The target was a DUF488 domain-containing protein from Actinomycetes.

Target sequence: MKPHSLIGMGYEGVEDIASFLRRVQAYNVSTIVDVRLNPISRKRGFSKTALGNALADAGVAYVHARELGNPKWNRPGFAGPHDELVAARAMYEKAIDSADADARLDEIAATASDGIVALLCFEADEFRCHRYVLLDRLRSGRGMPAGIA

Starting nanobody, numbered sequentially along the chain: QVQLVESGGGLVQAGGSLRLSCAASGRTFSTLIMGWFRQAPGKEREFVAAIRPRGRTTYYADSVKGRFTISRDNAKNTVYLQMNSLKPEDTAVYYCAAMKDLLRAYDDPENYDYWGQGTQVTVSS

The two are predicted to dock like this:
């Protein structure tokens, strides 16, 4: 996987959907993979359907990977002190230890061969989002493409 | 919603070539995996080829590798299947299809959201 084919993006602190789309375009992102378990947001334009439509209108593919979501009970640890963050990351790793999650990771790696993929969750600070764990797994080669089914 | 219309089918002798085209309506063509499937009478619909949205990654069924080439022109909202060295066993209705969820198996017809009506390809001995 090329070093620049996979990035993370958060929308915390982004003013509106238009501002987010400008960032997506500035990074030349081809595909947004939404890794929120529940893709609903109080911020206008960032719930699944609205976000997907806005991205599609800009020529950017949108896919929701529910299988890679962080369980609600595990979210406070990502905002906590270092020891809680480490524990939350370990619990997240266990939560995505499934055949369905592995299949999604393989297809993310395959999609990244065709254009830049951004993993999307809320947090601006990537270290405080489960996307950090996913990016690390994909970049380290753990999620290297399995044979295409 | 996306509408897909195939063209370019016909009758050709074994060893010949055909180029299928699939015109897509709508603004979202460049975000889709595009695929070709075929169905011979009395058989299940089978995967032929697929191409990812930017055209950098393609996939082929083993039975057509080296003979068929899938390509796309996102400016024209069109996907193509160049079929060379045709055999009688390539005789089928060929379907263009599109898949929105880029993270599902490209060779499973159940994962494809939009389908054309098909174009007949007949390869004579």
């Amino acid at each position: 996987m090329k070093p620049h084919s996979l990035i993370g993006m958060g929308y915390e602190g982004v003013e509106d959907i238009a501002s987010f789309l400008r960032r997506v375009q500035a990074y030349n992102v081809s595909t947004i993979v939404d890794v929120r378990l529940n893709p609903i947001s109080r911020k206008r334009g960032f719930s699944k359907t609205a976000l997907g439509n806005a991205l599609a209108d800009a020529g950017v593919a949108y896919v929701h990977a529910r299988e890679l979501g962080n369980p609600k009970w595990n979210r406070p640890g990502f905002a906590g002190p270092h020891d809680e963050l480490v524990a939350a990351r370990a619990m997240y790793e266990k939560a995505i230890d499934s055949a369905d999650a592995d299949a999604r990771l393989d297809e993310i790696a395959a999609t990244a061969s065709d254009g830049i993929v951004a993993l999307l969750c809320f947090e601006a600070d990537e270290f405080r989002c489960h996307r950090y764990v996913l990016l690390d797994r994909l970049r380290s080669g753990r999620g290297m493409p399995a044979g295409i089914a | 919603q996306v509408q897909l219309v195939e063209s370019g089918g016909g009758l050709v002798q074994a060893g010949g070539s055909l180029r299928l085209s699939c015109a897509a309506s709508g603004r979202t063509f460049s975000t889709l995996i595009m695929g070709w499937f075929r169905q011979a009478p009395g058989k299940e619909r089978e995967f032929v080829a697929a191409i990812r949205p930017r055209g950098r990654t393609t996939y082929y069924a083993d039975s057509v590798k080296g003979r068929f080439t899938i390509s796309r022109d996102n400016a024209k909202n069109t996907v193509y299947l160049q079929m060379n060295s045709l055999k009688p066993e390539d005789t089928a209705v060929y379907y263009c299809a599109a898949m929105k969820d880029l993270l599902r198996a490209y060779d499973d017809p159940e994962n494809y959201d939009y389908w054309g009506q098909g174009t007949q390809v007949t390869v004579s001995s």

Every structure and every effect on binding described here came from computation, and none was measured.

The first variant carried R52P in CDR2. The binder's R52 had formed a salt bridge with target E107, hydrogen-bonded to T111 and rested against A110, T111 and D114. In our computational screen, R52P was predicted to weaken binding greatly. No reliable bound structure emerged. Proline probably both gave up the long side chain's contacts and constrained the loop. The starting design remained the baseline.

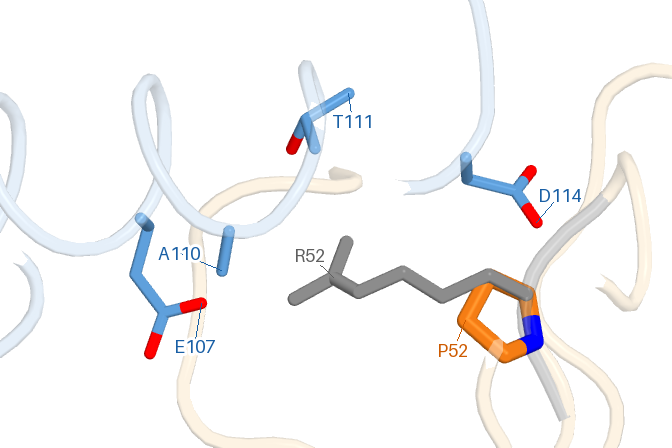
R52P overlaid on the baseline pose near target E107, A110, T111 and D114, with the old side chain gray, the new one orange and target residues blue. In every panel, a dashed line is a polar contact in that particular model; the discussion ignores those that don't recur across predictions.

L103F changed a CDR3 leucine that sat among target V33, V63, R104, E107 and I108, its backbone hydrogen-bonded to target R104. The computed verdict was an impaired binder. Phenylalanine kept those neighbors but lost the hydrogen bond, and the salt bridges from binder R52 and D101 also disappeared. The larger ring may have fitted only by displacing the surrounding interface.

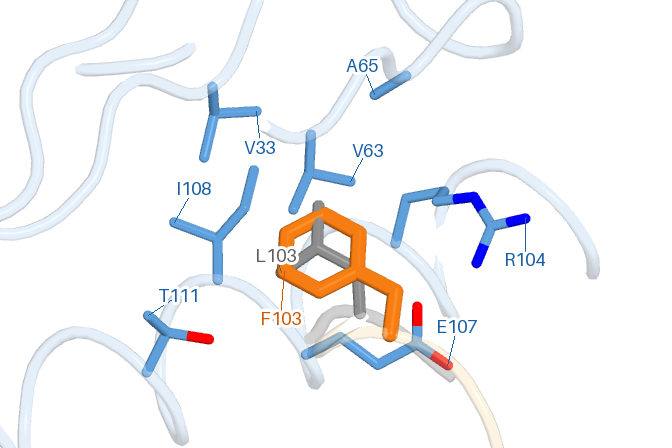
L103F among target V33, V63, R104, E107 and I108.

T28E, R54G and G55M were made together. Binder T28 had only grazed target A56, while R54 hydrogen-bonded to target S30, and the backbones of both R54 and G55 bonded to target D114. The variant's predicted affinity fell sharply. It could not be placed on the target with confidence. Removing one side chain and adding another may have reshaped the CDR2 turn around D114, though no mutation was tested alone.

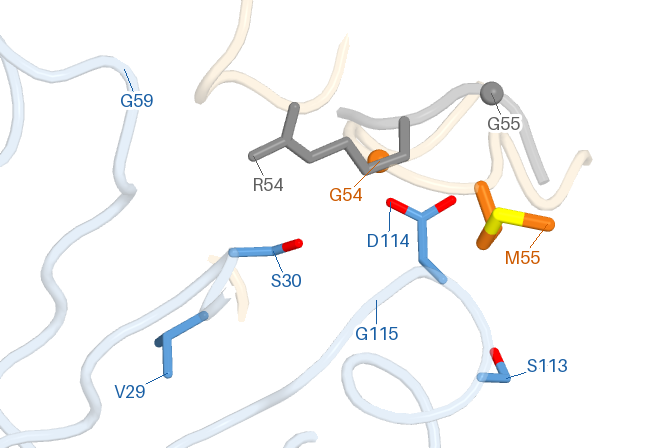
R54G and G55M overlaid on the baseline pose near target S30, G59, S113 and D114.

T31S removed a methyl group from a CDR1 threonine that lay against target G59, V60 and A61. One would expect this variant to bind more weakly than the baseline. Serine reached only A61, which suggested that the methyl group supplied useful packing against this stretch of the target.

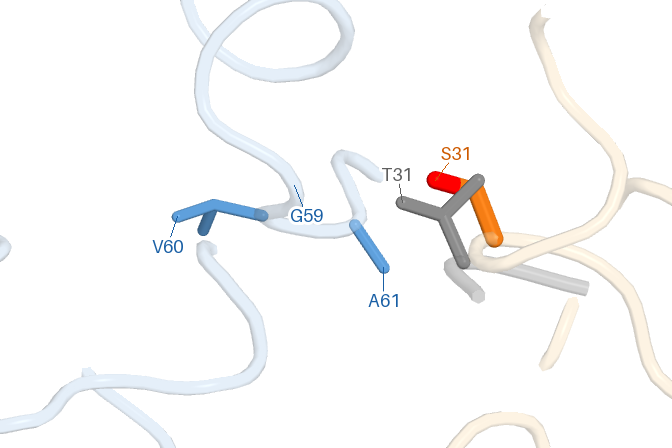
T31S beside target G59, V60 and A61.

R52L, D101N and R104S removed three charges from the binder. R52 had paired with target E107 and D101 with target R104, while the binder's own R104 lay near that same target arginine. The combination was predicted to weaken binding. L52 touched only target D114, N101 and S104 made marginal contacts, and binder L103 lost target V33. Losing two salt bridges and some packing probably outweighed any relief of charge repulsion.

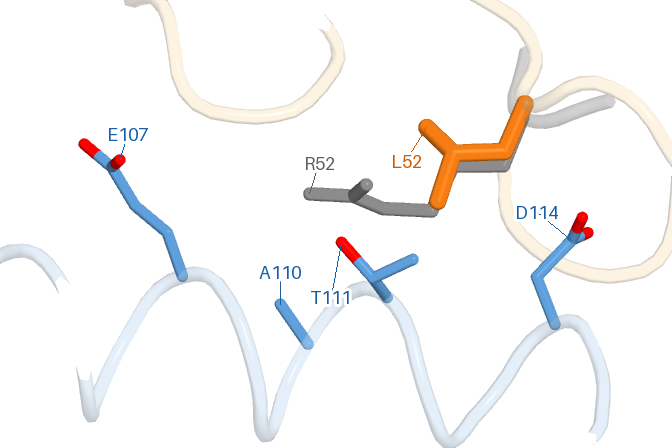
R52L near target E107, A110, T111 and D114.

Another variant combined R52E, T57H and L102K. In the baseline, R52 paired with target E107, T57 hydrogen-bonded to target S113 and D114, and L102 leaned on target A61 and V63. The predicted verdict was a severely impaired binder. No dependable pose was found. A negative charge near target E107 and D114, or a lysine on a nonpolar patch, could each have been costly, but the three mutations could not be judged separately.

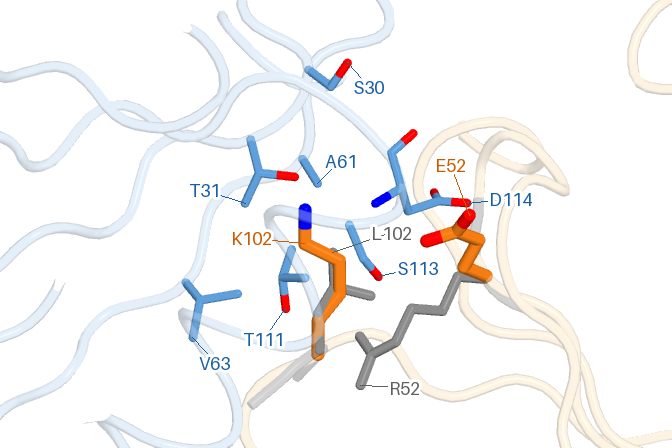
R52E and L102K overlaid on the baseline pose near target A61, V63, T111 and D114.

T28L and D107S altered binder T28, which skimmed target A56, and binder D107, a CDR3 residue with no consistent target contact. The variant's computed affinity increased. L28 still only skimmed A56, and S107 found no steady partner. Elsewhere, binder R56 gained packing and a hydrogen bond with target H4, and the close approach between binder R104 and target R104 disappeared. The benefit may have been indirect and could not be assigned to either mutation. Both were carried into the new baseline.

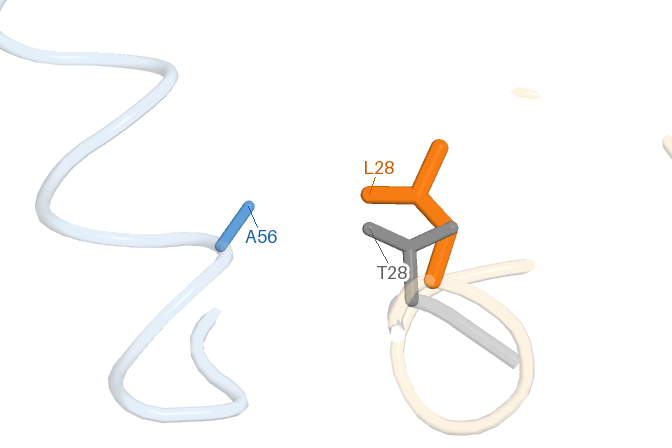
T28L beside target A56.

A105H enlarged a CDR3 alanine that lightly touched target E107. One would expect this variant to bind more tightly than the baseline. Histidine also touched E107 only lightly, and binder R56 lost its contacts with target H4, so the contacts did not explain the gain. A105H joined the baseline, in which the two R104 side chains were again close together.

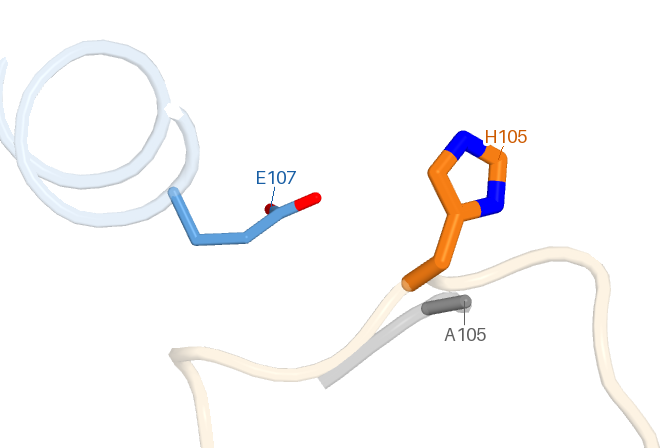
A105H beside target E107.

R54D, D101F and R104L came next. Binder R54 had contacted target S30 and D114, D101 had formed the salt bridge with target R104, and binder R104 had sat near that positive charge. In the screen, these mutations were predicted to weaken binding substantially. The model gave no trustworthy complex. An aspartate repelled by target D114 and the loss of the D101 salt bridge were both plausible causes.

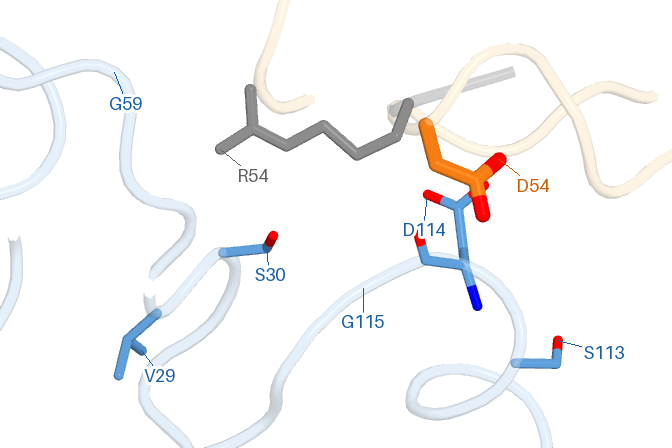
R54D overlaid on the baseline pose near target S30, G59, S113 and D114.

R54Y and T57Y put two aromatic rings into CDR2, where R54 had engaged target S30 and D114, and T57 had hydrogen-bonded to target S113 and D114. The modelled verdict was a much poorer binder. Its position on the target was uncertain. The turn around D114 may have been unable to accommodate one or both rings.

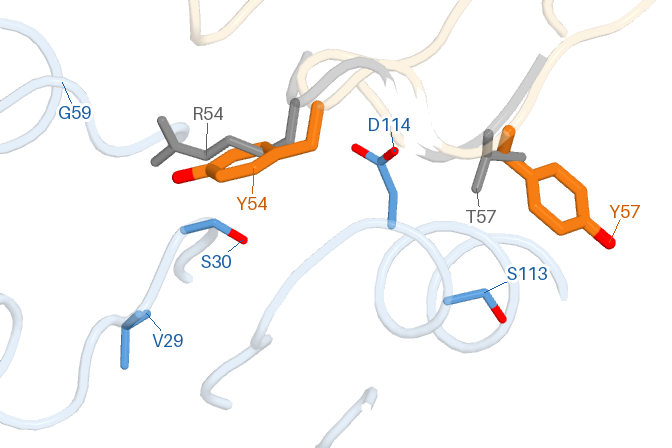
R54Y and T57Y near target S30, G59, S113 and D114.

R52A and R56Y replaced two CDR2 arginines. R52 had spanned target E107, A110, T111 and D114, while R56 lay near target K2 and held D114 through packing and a backbone hydrogen bond. Predicted affinity dropped steeply, and no convincing pose remained. Alanine was probably too short to cover the helix surface beneath R52, although a contribution from R56Y could not be excluded.

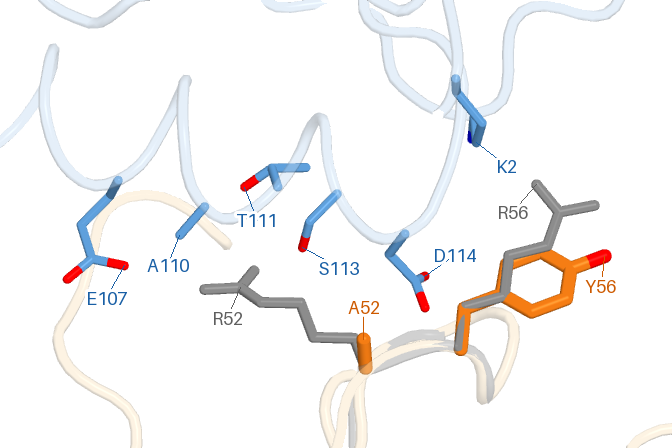
R52A and R56Y overlaid on the baseline pose near target K2, E107, T111 and D114.

T31I was paired with Y59R. Binder T31 had rested on target G59, V60 and A61, and binder Y59 had just brushed target A110. One would expect this variant to bind about as tightly as the baseline. I31 kept the threonine's contacts and added target A56, while R59 made no lasting contact. Position 31 seemed to tolerate a larger branched side chain without a hydroxyl group. The baseline did not change.

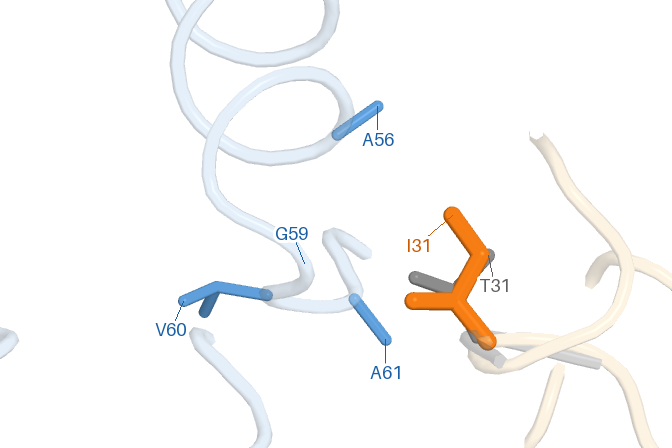
T31I beside target A56, G59, V60 and A61.

R104D reversed the charge of the binder arginine that lay close to target R104. In our screen, the mutation was predicted to weaken binding. D104 did form a salt bridge with target R104, so the contacts alone did not account for the result. An ion pair does not always repay the cost of stripping water from its charges, and binder D101 already offered that arginine a partner.

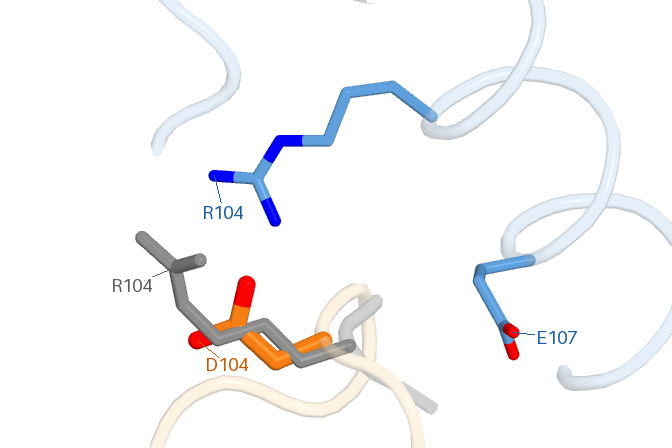
Binder R104D near target R104 and E107.

R54E and R104P changed the binder arginine that contacted target S30 and D114 and the one beside target R104. The computed verdict was a greatly impaired binder. No reliable complex was obtained. Glutamate may have been repelled by D114, and proline may have distorted CDR3, but this variant could not distinguish the two effects.

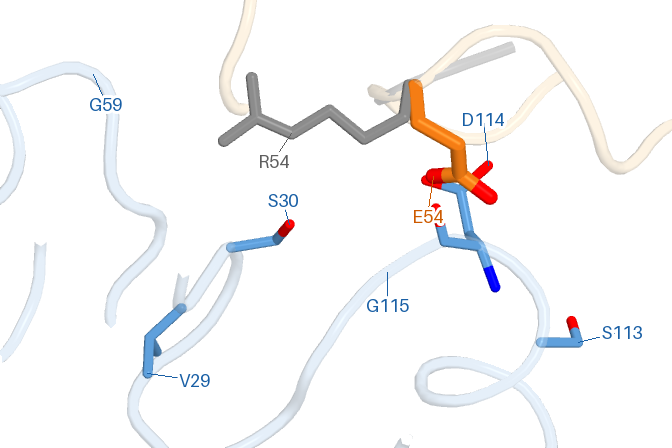
R54E overlaid on the baseline pose near target S30, G59, S113 and D114.

T31V and R52L replaced the threonine lying on target G59, V60 and A61 and the arginine reaching target E107, A110, T111 and D114. The variant's modelled affinity decreased by a wide margin. V31 made the same contacts as I31 had, including target A56, whereas L52 again kept only D114. That pattern pointed to position 52 as the likelier source of the loss.

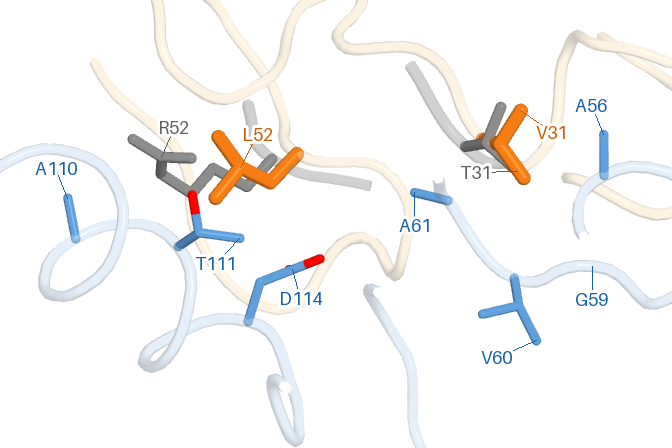
T31V and R52L with target A56, G59, V60, A61, A110, T111 and D114.

R52W, Y59R and Y106G were introduced together. Binder R52 had supplied the salt bridge to target E107 and covered A110, T111 and D114. Binder Y59 had grazed A110, and Y106 had no steady target contact. One would expect this variant to bind more tightly than the baseline. W52 preserved the packing and the hydrogen bond to T111, while R59 took over the salt bridge with E107. Binder T57 exchanged its bond to target S113 for bonds to the backbones of A110 and D114, and also packed against D114.

R59 had found no partner when R52 was present, so the two new residues appeared to divide the old arginine's work between them. The role of Y106G was not isolated. All three mutations entered the baseline.

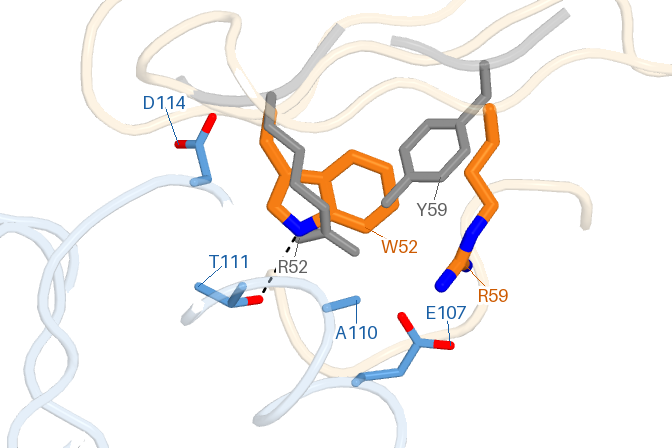
R52W and Y59R near target E107, A110, T111 and D114.

P53R replaced a CDR2 proline that made only glancing contact with target D114. The screen predicted much weaker binding. R53 hydrogen-bonded to the backbones of target S30 and G59 and lay against A61, but binder T31 lost target G59 and A61, and binder L102 also lost A61. The arginine seemed to crowd out existing packing, and the loop may have missed the rigidity of proline. The mutation was not kept.

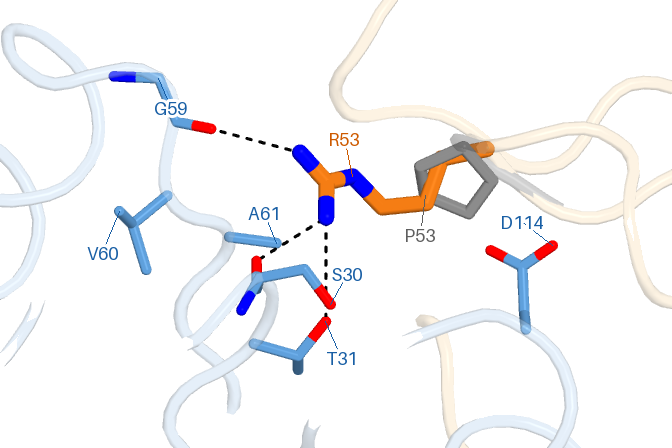
P53R near target S30, T31, G59, V60, A61 and D114.

The best design overall carried T28L, R52W, Y59R, A105H, Y106G and D107S. It was predicted to bind far better than the starting nanobody, and its interface was modelled with confidence.

Final sequence: QVQLVESGGGLVQAGGSLRLSCAASGRLFSTLIMGWFRQAPGKEREFVAAIWPRGRTTRYADSVKGRFTISRDNAKNTVYLQMNSLKPEDTAVYYCAAMKDLLRHGSDPENYDYWGQGTQVTVSS

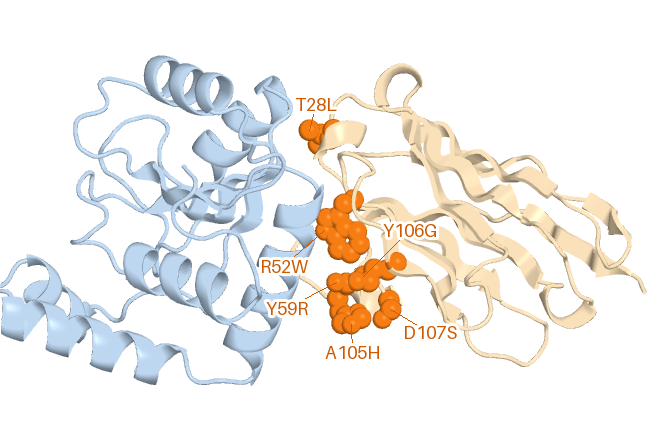
The final complex, with the target pale blue, the binder pale orange and the side chains that differ from the start as orange spheres.

Taken together, the predictions favored a large residue at binder position 52 that covered target A110, T111 and D114 and hydrogen-bonded to T111, along with an arginine for target E107. R52 filled both roles, and the best design split them between W52 and R59. They also favored keeping the CDR2 turn of P53, R54, G55, R56 and T57, where residues 54 to 57 held target D114 through backbone hydrogen bonds.

In CDR3, the favored arrangement placed L102 on target A61 and V63, L103 among target V33, V63 and I108, and the acidic D101 opposite target R104. Binder position 31 suited a branched side chain, such as threonine or isoleucine, against target G59 to A61. Binder L28, H105, G106 and S107 came with predicted gains but had no clear contact role.

Among single mutations, the predictions argued against proline at binder position 52, arginine at 53, serine at 31, phenylalanine at 103 and aspartate at 104. Combined mutations gave less certain warnings against alanine or leucine at 52, acidic residues at 52 or 54, aromatic rings at 54 to 57 and lysine at 102.